Tuning an antibody against a bacterial VOC family protein

The target is a bacterial protein of the vicinal oxygen chelate (VOC) family. Its site spans a helix and the neighbouring strands and loops, mixing hydrophobic side chains with glutamates.

Target sequence: MSDNPSPTPPSLGQIAITVADVATAKNFYQDVLGLAPLFDAGPNLSFLQTGEVRVMLTTPQGHGEPGKNSVLYFKVSPIAEAYMRMIAAGANAEREPGLTAKMPDHDLWMGFVRDPDGNLVGLMEEVRPSAAAET

Starting antibody Fv: VH: EVQLQQSGPVLVKPGASVKISCKASGYTFTGYYMHWVRQSNGKSLEWIGRIKAGSGETSYKHNFKDKASLTVDKSSSTAYMELHSLTSEDSAVYYCAREGLYYWGQGTTLTVSS VL: QAVVTQESALTTSPGETVTLTCRSSTGAMTRYKLLNWVQEKPDHLFTGLIAGVSYRLPGVPARFSGSLIGDKAALTITGAQTEDEAIYFCALLYDKQLVFGGGTKLTVL

Binder residues are marked HC (heavy chain) or LC (light chain), and unmarked residues are the target's. Numbering runs sequentially along each chain. All structures and binding effects here are computed, and it would take experiments to confirm them. Each round tests swaps against the incumbent, the best design so far.

1. Problem: Only better binders are kept, so does HC Tyr32His/Glu99Phe qualify? Solution: It does; predicted binding rises sharply, making this the incumbent. HC His32 keeps the tyrosine's hydrogen bond to the Gly90 backbone and also packs against that residue. HC Glu99 only grazes Tyr83, Ile87 and Ala93, whereas phenylalanine rests on Ala88 and Gly90. HC Tyr102 also reaches Ala88. Closer packing around the helix end plausibly helps, though neither swap can take sole credit.

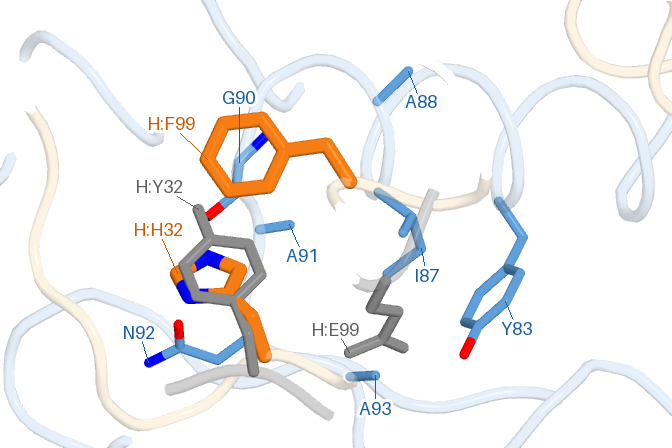
HC Tyr32His/Glu99Phe near Ile87, Ala88 and Gly90, with old side chains gray, new ones orange and target residues blue. These views use one predicted model apiece and draw its polar contacts as dashes; the text counts only contacts that most of the models share.

2. Problem: Does HC Lys52Ser/LC Tyr32Val gain or lose affinity? Solution: It loses a great deal of predicted affinity. Serine gives up the lysine's hydrogen bond to the Ala93 backbone. Valine still touches Trp109 but loses the tyrosine's contacts with Ile79, Glu125 and Val127. HC His32's bond to Gly90 and HC Phe99's packing there also go. Both replacements may simply be too short.

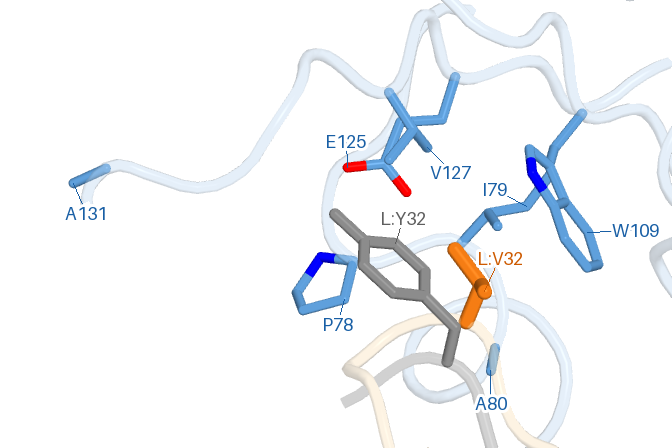
LC Tyr32Val beside target Ile79, Trp109, Glu125 and Val127.

3. Problem: Is HC Tyr33Ala favourable or unfavourable for binding? Solution: Unfavourable, the prediction says. Removing the ring ends its packing on Ala93. The salt bridge from HC Arg50 to Glu96 and the hydrogen bond from HC Lys52 to Ala93 vanish too, suggesting that the tyrosine helps position its neighbours.

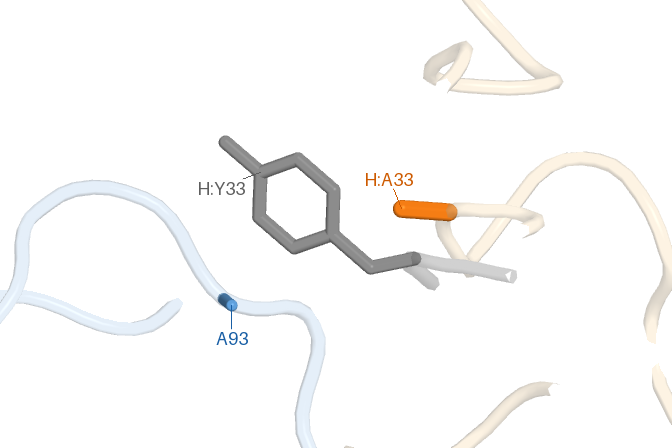
HC Tyr33Ala next to target Ala93.

4. Problem: Does HC Gly100Arg/LC Gly52Val make the cut? Solution: It doesn't; modelled binding falls steeply. HC Gly100 lightly brushes Ile87, as LC Gly52 does Glu81 and Met84. The variant cannot be placed reliably on the target, so there are no new contacts to interpret. Crowding by either larger side chain is only a guess.

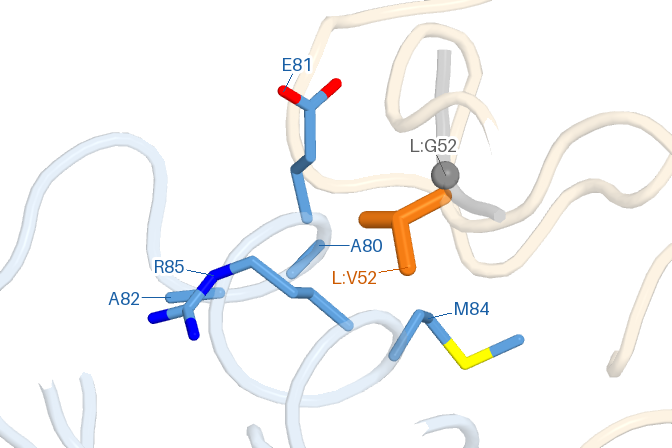
LC Gly52Val laid onto the incumbent's pose, near target Glu81, Met84 and Arg85.

5. Problem: Is affinity gained or lost with HC Gly31Asn? Solution: Neither; predicted affinity is about the same. Glycine's backbone hydrogen bond with Ala93 gives way to asparagine bonding to and packing on Asn92. It looks like an even trade, and the incumbent stays.

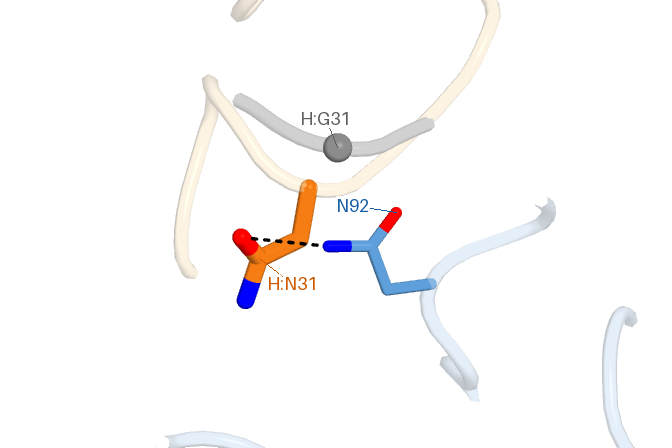
HC Gly31Asn beside target Asn92.

6. Problem: Is HC Gly100Pro favourable or unfavourable? Solution: Favourable; computed binding improves, and the swap joins the incumbent. Where glycine hardly meets Ile87, proline lies against Met84, Ile87 and Ala88. Its compact nonpolar ring probably suits this hydrophobic helix face. HC His32 gains Ile87, HC Arg98 bonds to the Ala88 backbone, and HC Phe99 trades Gly90 for Met84. Meanwhile, HC Tyr102 leaves Ala88 and LC Tyr32 leaves Ile79.

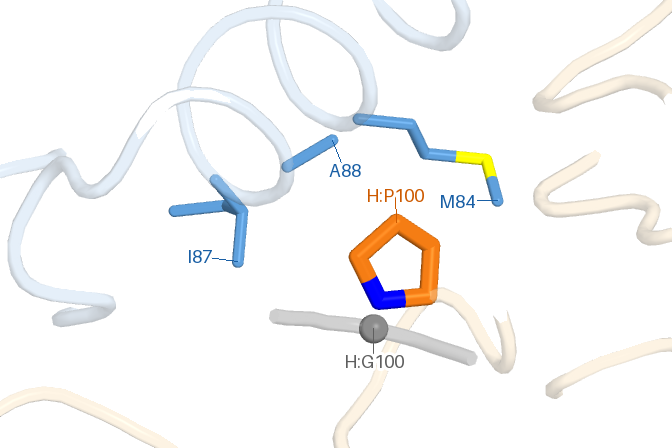
HC Gly100Pro with target Met84, Ile87 and Ala88.

7. Problem: Does HC Phe99Trp/LC Ser54Ala qualify as an improvement? Solution: It doesn't; predicted binding is flat. Tryptophan extends the packing from Met84 to Tyr83 and Ile87. Alanine keeps the backbone hydrogen bond to Glu81 but loses the one from serine's hydroxyl. The effects may cancel, or both may be small.

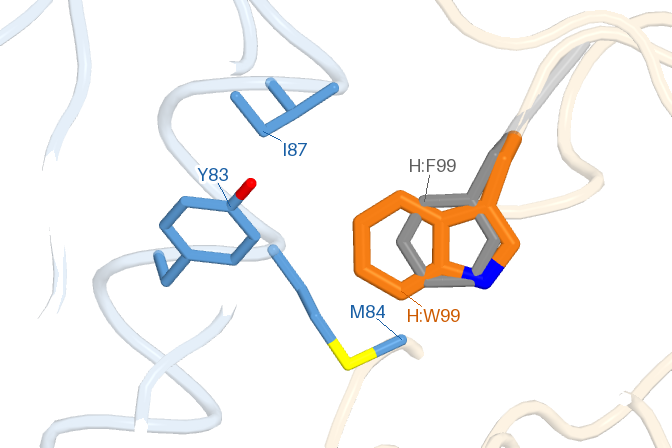
HC Phe99Trp near target Tyr83, Met84 and Ile87.

8. Problem: Does HC Gly31Asn/LC Tyr32Leu gain or lose affinity? Solution: It gains predicted affinity, and both swaps carry forward. This time HC Asn31 keeps the backbone bond with Ala93, while bonding to Asn92 and the Gly90 backbone and packing on Ala91 and Asn92. Leucine preserves tyrosine's hydrophobic contacts with Trp109 and Val127. HC Lys52 adds packing on Ala93 and LC Val53 a backbone bond to Glu81, though HC His32 loses its bond to Gly90. Since asparagine alone is neutral in round 5, the gain may depend on the leucine, the proline now present, or both.

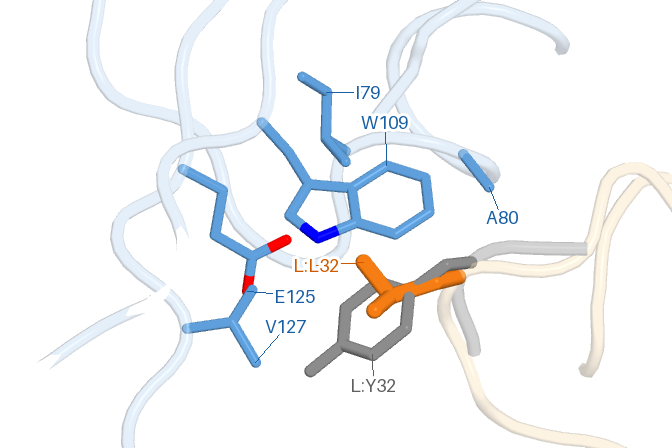
LC Tyr32Leu beside target Trp109, Glu125 and Val127.

9. Problem: Is HC Phe99Tyr favourable or unfavourable? Solution: Neither; it looks neutral in the model and is not kept. Either ring packs on Met84, and the added hydroxyl finds no target partner. LC Leu34 loses touch with Pro97 at little apparent cost.

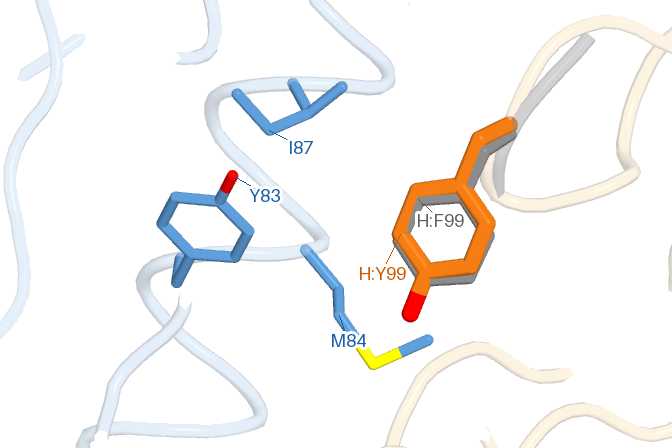
HC Phe99Tyr with target Tyr83, Met84 and Ile87.

10. Problem: Does HC Phe99Arg/LC Ser54Lys earn a place? Solution: It doesn't; expected binding goes down. Arginine only skims Met84, where phenylalanine packs, and lysine forfeits serine's hydrogen bonds to Glu81 despite its complementary charge. HC Arg98 gains a bond to the Ile87 backbone, while HC Lys52 stops packing on Ala93. Long, flexible cations seem a poor exchange for these close contacts, although the blame cannot be divided.

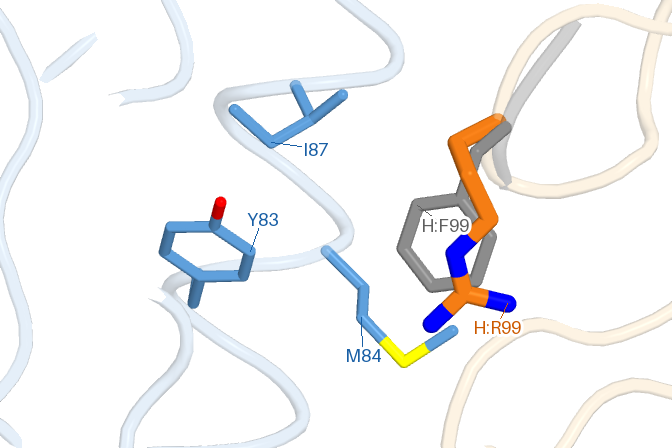
HC Phe99Arg near target Tyr83, Met84 and Ile87.

11. Problem: Does LC Tyr55Asn gain or lose affinity? Solution: Neither; computed affinity is essentially unchanged, so tyrosine stays. Ring packing on Glu81 and Arg85 is replaced by hydrogen bonds to Glu81's backbone and side chain, and HC Tyr102 regains Ala88. This polar patch appears to accept either approach.

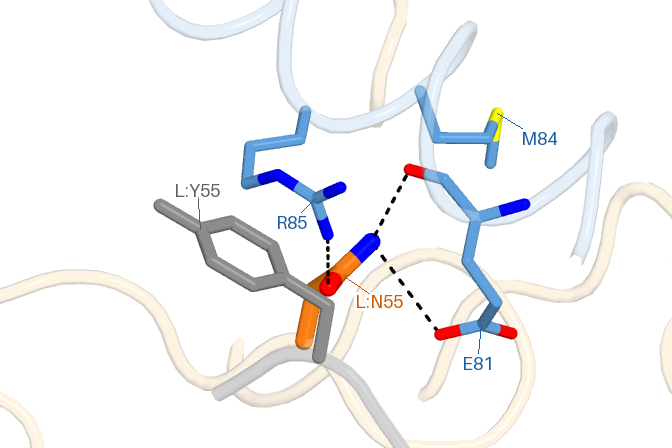
LC Tyr55Asn beside target Glu81, Met84 and Arg85.

12. Problem: Is HC Glu57Lys/Phe99Glu favourable or unfavourable? Solution: Neither; the prediction is neutral, and the incumbent holds. HC position 57 makes no lasting target contact either way. HC Glu99 packs on Ile87 instead of Met84 and sits near the like-charged Glu96. HC Asn31's bond to Asn92 disappears, as does packing by HC Tyr33 on Ala93 and HC Pro100 on Met84. These contacts suggest a loss and do not explain the result.

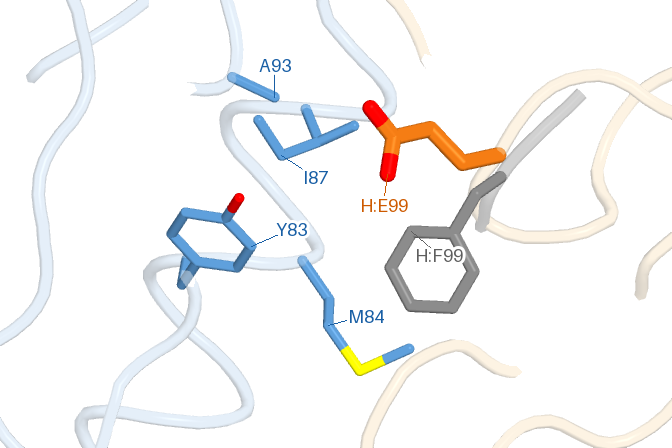
HC Phe99Glu among target Tyr83, Met84, Ile87 and Ala93.

13. Problem: Does HC Pro100Leu/LC Leu32Trp qualify for keeping? Solution: It doesn't; predicted binding drops sharply. HC Leu100 still covers Met84, Ile87 and Ala88. LC Trp32 retains Trp109 and Val127, adding Ala132 and a hydrogen bond to Glu125. However, HC Lys52's packing on Ala93 and HC Arg98's bond to Ala88 are lost. Extra bulk at either position may strain the fit, but contacts alone hardly account for so large a drop.

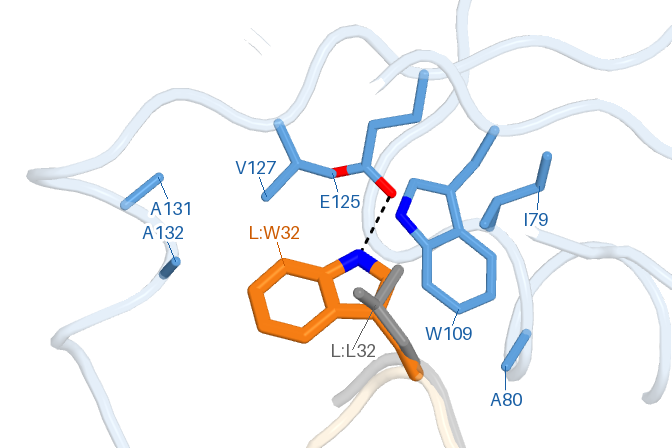
LC Leu32Trp with target Trp109, Glu125, Val127 and Ala132.

14. Problem: Is affinity gained or lost with HC Pro100Val? Solution: Neither; modelled affinity holds steady, and proline remains. Valine packs on the same Met84, Ile87 and Ala88, suggesting that compact hydrophobic shape matters more here than proline's rigid backbone.

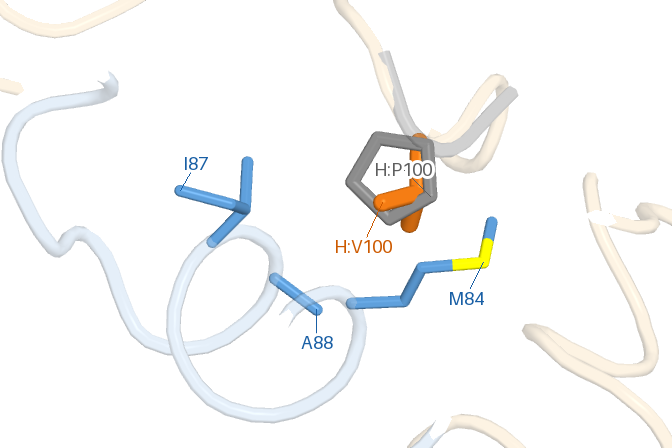
HC Pro100Val beside target Met84, Ile87 and Ala88.

The best design comes from round 8 and carries HC Gly31Asn/Tyr32His/Glu99Phe/Gly100Pro with LC Tyr32Leu. It is predicted to bind far better than the start, with moderate confidence in the modelled interface.

Final sequence: VH: EVQLQQSGPVLVKPGASVKISCKASGYTFTNHYMHWVRQSNGKSLEWIGRIKAGSGETSYKHNFKDKASLTVDKSSSTAYMELHSLTSEDSAVYYCARFPLYYWGQGTTLTVSS VL: QAVVTQESALTTSPGETVTLTCRSSTGAMTRLKLLNWVQEKPDHLFTGLIAGVSYRLPGVPARFSGSLIGDKAALTITGAQTEDEAIYFCALLYDKQLVFGGGTKLTVL

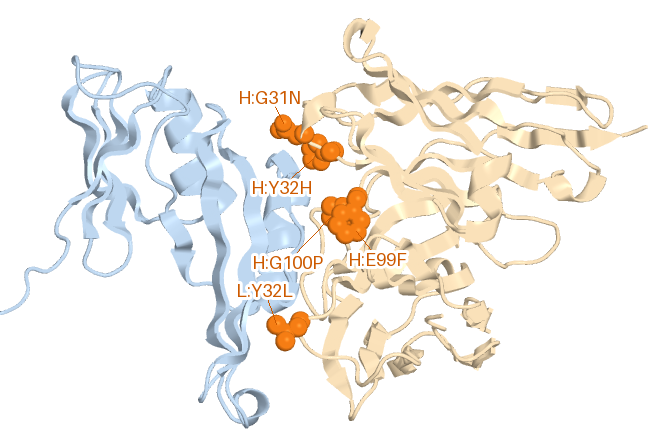
The final complex, with the target pale blue, the binder pale orange and side chains that differ from the start as orange spheres.

What does this target want? The predictions favour a compact nonpolar residue, proline or valine, at HC 100 against Met84, Ile87 and Ala88. Along Gly90 to Glu96, they favour keeping aromatic HC Tyr33 among polar partners: HC Asn31, HC His32, HC Lys52 and the salt-bridging HC Arg50. HC 99 accepts several aromatic rings, and even glutamate in one pairing. Leucine at LC 32 suits Trp109 and Val127, while LC Ser54 supplies hydrogen bonds to Glu81 and LC 55 takes tyrosine or asparagine.

The predictions argue against trimming HC Tyr33 to alanine. They also disfavour, on the evidence of paired swaps only, shortening HC 52 and LC 32 together, placing long cations at HC 99 and LC 54, and combining a large HC 100 with added bulk at LC 32 or LC 52.